Mutating a minibinder against a Marinimicrobium DNA transformation protein

The target was a DNA transformation protein from Marinimicrobium, or possibly one domain of it: MSVSQPALSRALHHLSQVAPVSYRRIFAGIGLYHQQHLFAIMADDRLYFRVDDASRQPYLDRAMPALQPRGAGSSVSHFYQLPDVVLEDSSELLFWMRAAVEASQAPLPEPAYVTAPTQSPVRRFSAG

The starting design was a 63-residue minibinder with two helices: HNKELTEEEEEEEEEEEEIMWMFMLSLLDYLAKHPMSGEAEERVIKAFEEMFERVIAARKAAQ

The predicted pose of the binder on its target:
Amino acid sequence: MSVSQPALSRALHHLSQVAPVSYRRIFAGIGLYHQQHLFAIMADDRLYFRVDDASRQPYLDRAMPALQPRGAGSSVSHFYQLPDVVLEDSSELLFWMRAAVEASQAPLPEPAYVTAPTQSPVRRFSAG
Amino acid sequence: HNKELTEEEEEEEEEEEEIMWMFMLSLLDYLAKHPMSGEAEERVIKAFEEMFERVIAARKAAQ
């Protein structure tokens, strides 16, 4: 387990002040859920929020580390470490958490009722 | 880990931790590449967990 109880308790303390959060073990880390949506991962005592293309930029602007798969190369990450200053500011945290929960539902940017304008179907850095 | 495990047992725990990291990162990569509902996502997570348990059991049996 790469997550200590103090780290988990601290994250839950702050997150629970803005929304109900449950958690479960996901291999080496811990998944954090709001209403059954996986919006965050903890690993190595760090808290990573889920992002989509709309919510990634604020993390990039702050040079926040990504939780990257081995061999990720040119793939963009979908989990970025939450800045501590955001975690500790409940009003900011609410906005960032809402975006993370929205990202967990992300397939919605091109629902069947709208022509799919943007999703490039194939851009693989290796044979795929 | 209790501090007095054998060298072999310590190596097994380290390998299991590496496999656990591999499964976590592979799962997250899969979810990123295959947008799905929360219910479908939960089924995928459970399938990865079942695969992990089988891999760990097979490695221990081969020990």

The site spanned strands and loops of the target. Target Phe27, in a loop, was surrounded by binder Met20, Phe23, Met24 and Leu27 from the first helix and Phe48, Glu49 and Phe52 from the second. The first helix also lay against target Ala28, Ile41, Ala43, Asp44, Leu67, Pro69, His78 and Phe79, while glutamates on the second formed salt bridges with target Arg24 and Arg50.

All structures and binding outcomes here were computed by prediction, and none was measured. Each step applied mutations to the incumbent, meaning the best design up to that point.

Step 1 changed binder leucine 28 to phenylalanine, alanine 32 to leucine and glutamate 42 to serine, and came out far behind in the prediction. Leu28 had rested against target Ile41 and Phe79, Ala32 against target His78, and Glu42 had paired with target Arg24. The variant could not be placed reliably. Crowding by the larger side chains or the missing charge may have been responsible.

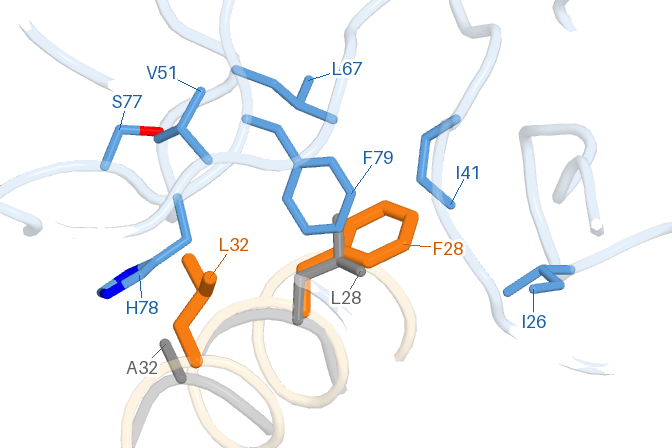
Leucine 28 to phenylalanine and alanine 32 to leucine, overlaid on the earlier pose, with old side chains gray, new ones orange and target residues, including Ile41, His78 and Phe79, blue. Only one of the repeated predictions is pictured each time, with dashes for its possible hydrogen bonds; the text follows the consensus of the predictions, so the two can differ.

Step 2 mutated binder phenylalanine 52 to isoleucine. Predicted affinity was much lower. Phe52 had contacted target Phe27 from the second helix, and without it no convincing complex emerged. Isoleucine is also hydrophobic, which suggests that the reach or flat face of the ring mattered.

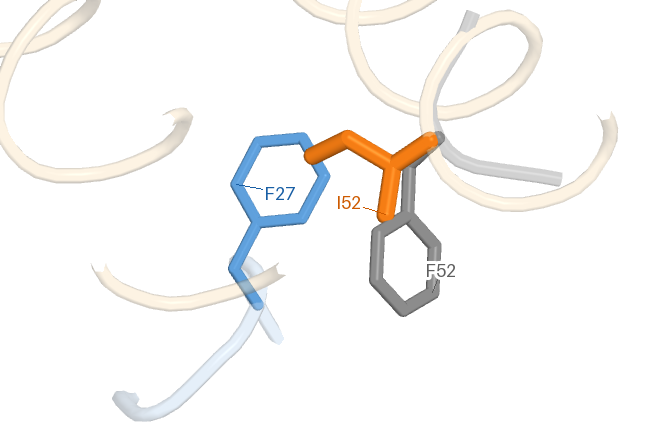
Phenylalanine 52 to isoleucine beside target Phe27, overlaid on the earlier pose.

Step 3 combined binder leucine 28 to glutamate, glutamate 41 to phenylalanine and glutamate 42 to valine. The prediction put it far behind. It introduced a charge facing hydrophobic target Ile41 and Phe79 and removed acidic partners of target Arg50 and Arg24. Any of these changes could explain why its placement became uncertain.

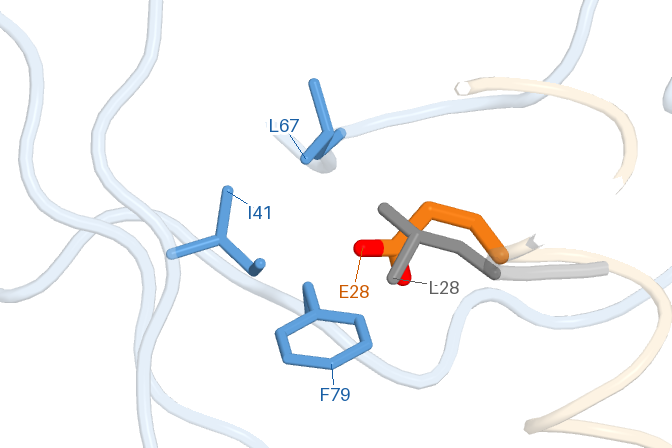
Leucine 28 to glutamate on the earlier pose, with target Ile41, Leu67 and Phe79.

In step 4, binder methionine 20 to tyrosine sharply lowered predicted affinity. Met20, in the first helix, had lain against target Phe27 and Ala28. The variant had no dependable pose to inspect, but a bulky, rigid ring may not have fitted so close to that loop.

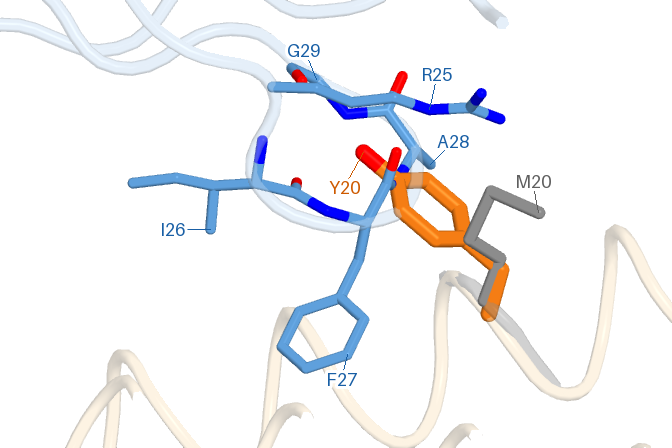
Methionine 20 to tyrosine on the earlier pose, beside target Arg25 through Gly29.

Step 5 took binder leucine 25 to serine, methionine 36 to glutamate and glutamate 41 to leucine, and fell far behind in the prediction. Leu25 had covered target Leu67 and Pro69, Met36 in the binder's loop had grazed target Pro107, and Glu41 had paired with target Arg50. No reliable arrangement was found. Losing hydrophobic cover at position 25 was one plausible cause, though it was not tested separately.

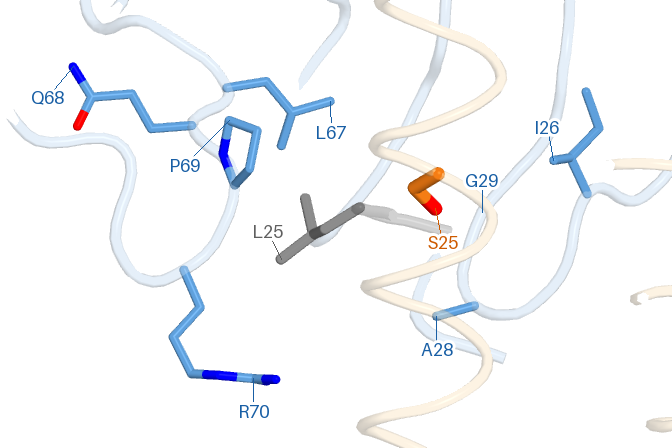
Leucine 25 to serine on the earlier pose, near target Leu67, Gln68 and Pro69.

Step 6 changed binder methionine 20 to alanine. It came out ahead in the prediction and became the incumbent. Ala20 still met target Phe27 and Ala28, so a methyl group was enough to reach them. Together with the tyrosine result, this suggested a tight space suited to a small, helix-friendly residue. The gain came despite the loss of the salt bridge between binder Glu41 and target Arg50.

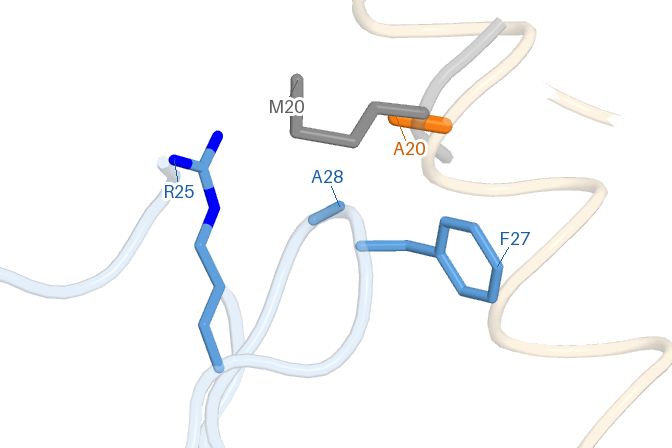
Methionine 20 to alanine, with target Arg25, Phe27 and Ala28.

Step 7, binder tryptophan 21 to isoleucine, gave much lower predicted affinity. In the incumbent, this first-helix tryptophan spanned target Ala28, Ala43, Asp44 and Leu67. A short, branched side chain probably could not cover such a broad patch, and the variant lacked a trustworthy pose.

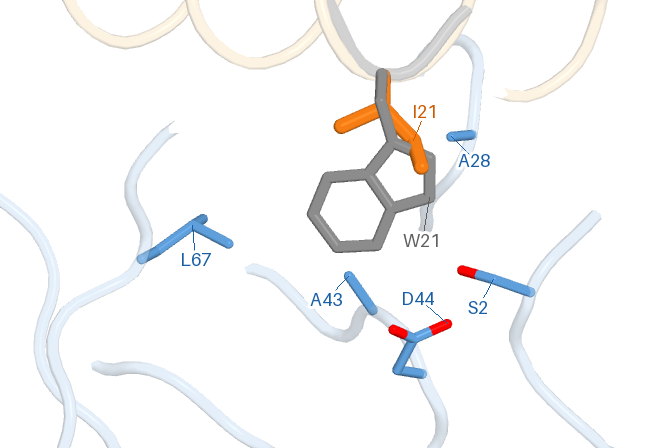
Tryptophan 21 to isoleucine on the earlier pose, among target Ala28, Ala43, Asp44 and Leu67.

Step 8 mutated binder glutamate 17 to methionine. Predicted affinity was higher, and Met17 joined Ala20 in the incumbent. From the first helix, Glu17 had only brushed target Met1, Ser2 and Ala28, whereas methionine settled against target Met1 and Ala28. A flexible, nonpolar chain presumably suited those neighbours better than a carboxylate. Binder Glu41 also regained its salt bridge to target Arg50.

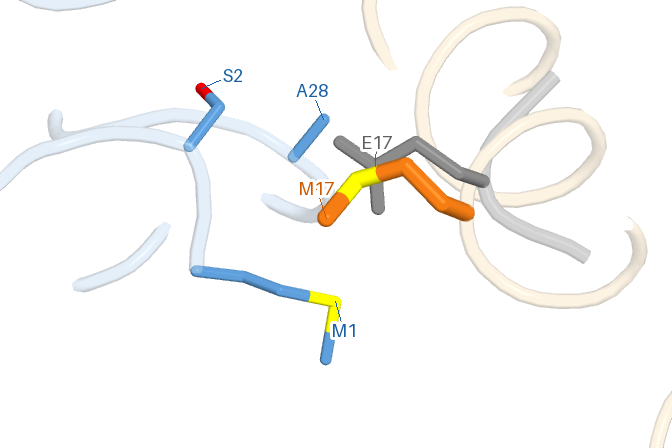
Glutamate 17 to methionine, with target Met1, Ser2 and Ala28.

In step 9, binder tryptophan 21 to glutamate came out far behind in the prediction. The ring's broad packing gave way to a negative charge close to target Asp44, and binder Met24 lost contact with target Ala28. Repulsion between the acids likely added to the cost of removing the ring.

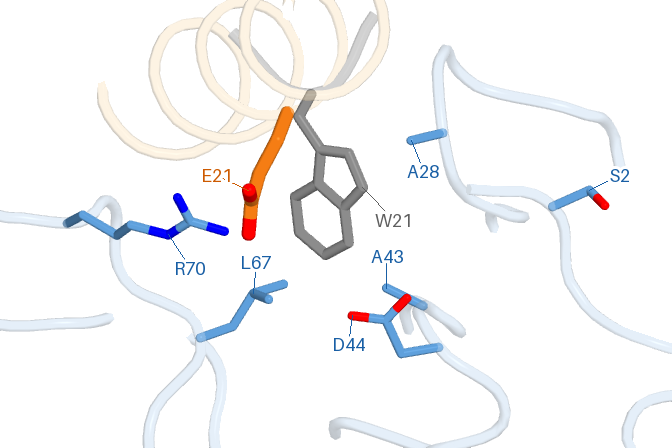
Tryptophan 21 to glutamate, near target Ala28, Ala43, Asp44 and Leu67.

Step 10 combined binder tryptophan 21 to glutamate, leucine 25 to tyrosine and lysine 33 to aspartate. Predicted affinity was again much lower. Glu21 packed only against target Met1, Tyr25 kept target Gln68 and Pro69 but not Leu67, and binder Leu28 left target Ile41. Position 33 had no consistent contact before or after. The tryptophan mutation was the likeliest cause, since it had been costly alone.

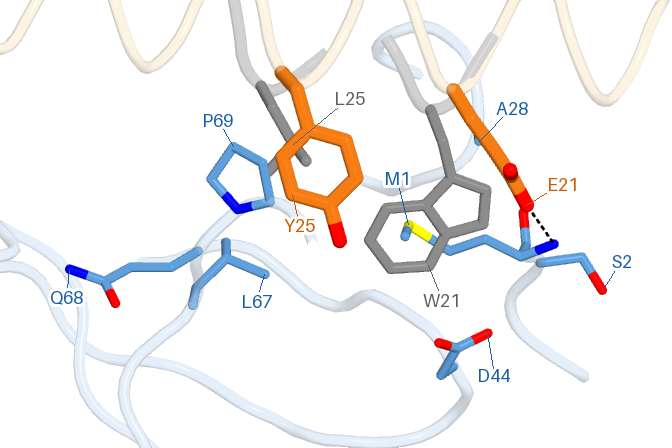
Tryptophan 21 to glutamate and leucine 25 to tyrosine, with target Met1, Asp44 and Leu67 through Pro69.

Step 11 changed binder methionine 24 to leucine, which left the design far behind in the prediction. Met24, in the first helix, had touched target Phe27, Ala28 and Ala43. Leucine instead met target Ile26 and Phe27, and the binder shifted. Its Met17 traded target Met1 for Phe27, its Ala20 lost target Ala28, and its Trp21 traded target Asp44 for Ile26 and Ile41. In this background, branched leucine may have fitted poorly where flexible methionine had lain.

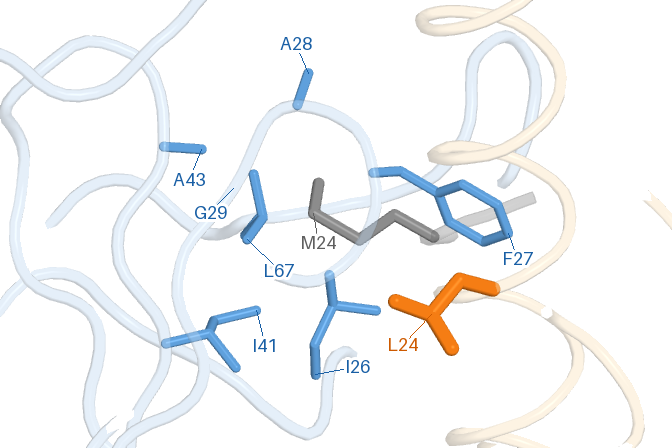
Methionine 24 to leucine, among target Ile26, Phe27, Ala28 and Ala43.

Step 12 took binder glutamate 4 to aspartate, methionine 24 to leucine and alanine 32 to glycine. Predicted affinity dropped steeply. The binder adopted a different pose, with Leu24 against target Ile26 and Gly32 away from target His78, skimming target Arg24, Tyr33 and Gln36. Position 4 had no lasting contact in either design, so the two interface mutations were the stronger suspects.

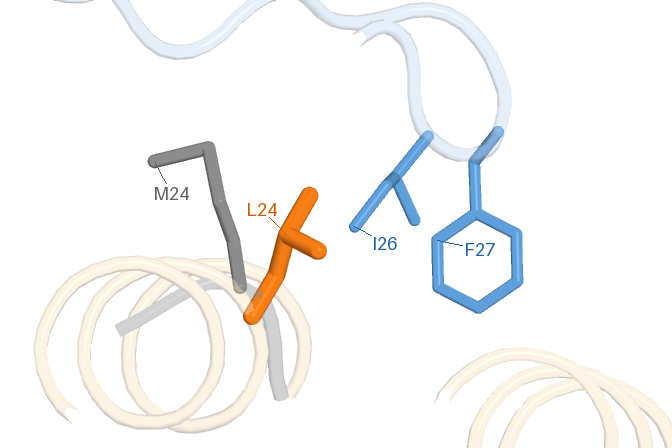
Methionine 24 to leucine near target Ile26 and Phe27, with the old binder overlaid on the new pose.

Step 13 mutated binder tryptophan 21 to serine, and the prediction placed it far behind. Ser21 packed only on target Met1. Binder Met24 exchanged target Ala28 for Ile26 and Ile41, binder Leu28 gained target Leu67, and binder Pro35 lost target Ala106. Hydrophobic, acidic and small polar replacements had now all fared badly, pointing to the large ring itself as the useful feature.

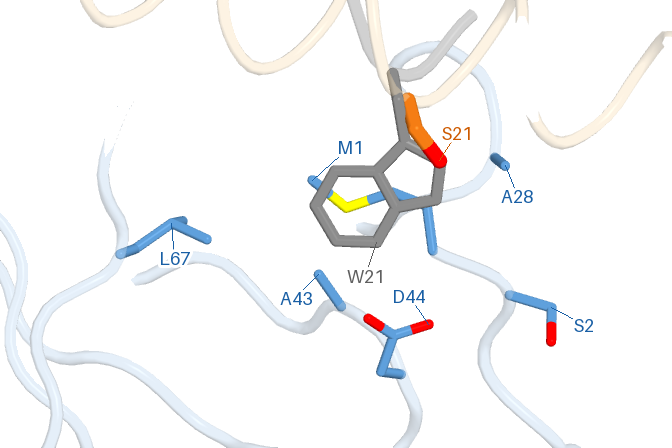
Tryptophan 21 to serine, with target Met1, Ala28, Ala43 and Asp44.

Step 14 combined binder leucine 27 to tyrosine, methionine 36 to phenylalanine and glutamate 41 to alanine, for a much lower predicted affinity. Leu27 had flanked target Phe27, Met36 had lightly touched target Ala106, and Glu41 had paired with target Arg50. Crowding around target Phe27 or the lost charge might have contributed, but no credible pose was available to check.

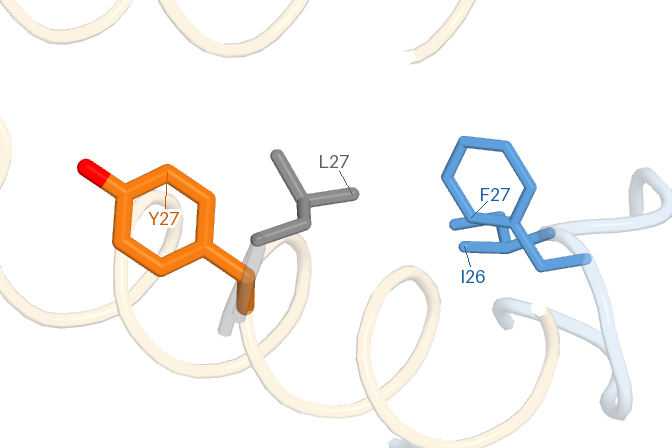
Leucine 27 to tyrosine on the earlier pose, beside target Ile26 and Phe27.

Step 15 changed only binder alanine 32 to glycine. It came out far behind in the prediction. As in step 12, the pose changed, and packing on target His78 gave way to glancing contact with target Arg24, Tyr33 and Gln36. This mutation alone was therefore enough to displace the modelled binder. Glycine removes the contacting methyl group and tends to loosen helices, and either effect could have mattered near the end of the first helix.

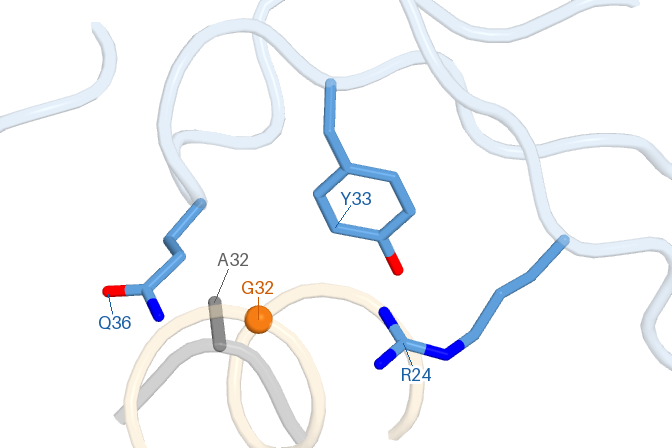
Alanine 32 to glycine near target Arg24, Tyr33 and Gln36, with the old binder overlaid on the new pose.

In step 16, binder phenylalanine 52 to histidine lowered predicted affinity. His52 still lay against target Phe27, but binder Met17, Leu25 and Pro35 lost target Met1, Gln68 and Ala106, respectively. The setback was milder than with isoleucine, although that was tried on an earlier incumbent. An aromatic ring seemed to help here, with the larger, less polar one preferred.

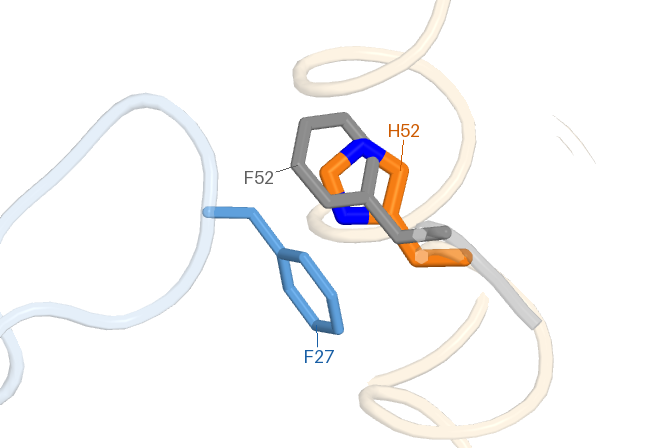
Phenylalanine 52 to histidine beside target Phe27.

Step 17 combined binder methionine 24 to leucine, leucine 25 to tyrosine and glycine 38 to proline. It came out ahead in the prediction, and all three were kept. Leu24 only grazed target Ile26 through Gly29 and Ala43, while Tyr25 retained the contacts with target Leu67, Gln68 and Pro69. Pro38 lightly touched target Gln36 and His37, where glycine had made no steady contact. Target Leu67 passed from binder Trp21 to binder Leu28, Trp21 gained target Ser2, and binder Pro35 lost target Ala106.

Proline may have stiffened the start of the second helix, and tyrosine may have covered the target loop more fully. Neither was tested alone, however, and the contacts did not explain why Leu24, so costly in step 11, was tolerated here.

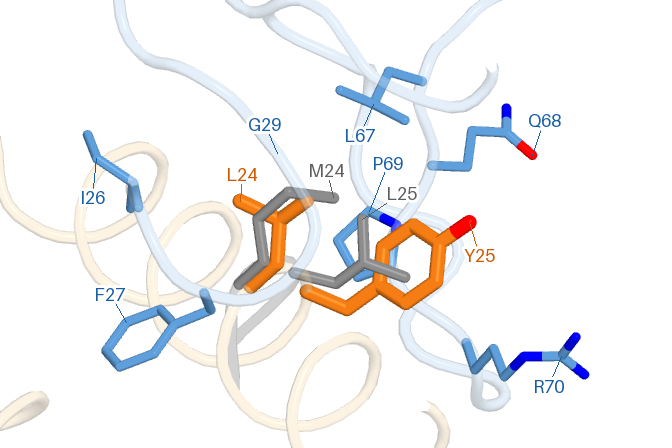
Methionine 24 to leucine and leucine 25 to tyrosine, with target Ile26, Phe27 and Leu67 through Pro69.

The best design overall came from step 17 and carried Met17, Ala20, Leu24, Tyr25 and Pro38. It was far ahead of the start in the prediction, with a confidently modelled interface. Its sequence was: HNKELTEEEEEEEEEEMEIAWMFLYSLLDYLAKHPMSPEAEERVIKAFEEMFERVIAARKAAQ

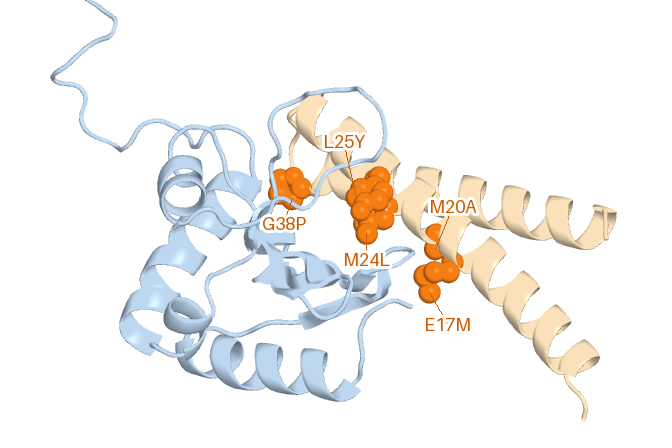
The whole final complex, with the target pale blue, the binder pale orange and side chains that differ from the start as orange spheres.

Against this target, the predictions favored a largely hydrophobic pocket around target Phe27, built from binder Ala20, Phe23, Leu27, Phe48 and Phe52. Among the residues tried, a small one did best at binder position 20 and a nonpolar aromatic at 52. They also favored binder Trp21 across target Ala28, Ala43 and Asp44, a flexible nonpolar chain at binder position 17, and binder Ala32 against target His78. The best design kept Leu28 against target Ile41, Leu67 and Phe79, and either leucine or tyrosine at binder position 25 could cover the loop around target Pro69. Binder Glu41 paired with target Arg50, and binder Glu42 and Glu49 with target Arg24, though no step isolated the value of those charges.

The predictions disfavored replacing binder Trp21 or Phe52, placing tyrosine at 20 or glycine at 32, and bringing an acid from position 21 close to target Asp44. Leucine at binder position 24 was disfavored alone and came out ahead only alongside Tyr25 and Pro38, so even that conservative mutation depended on the rest of the design.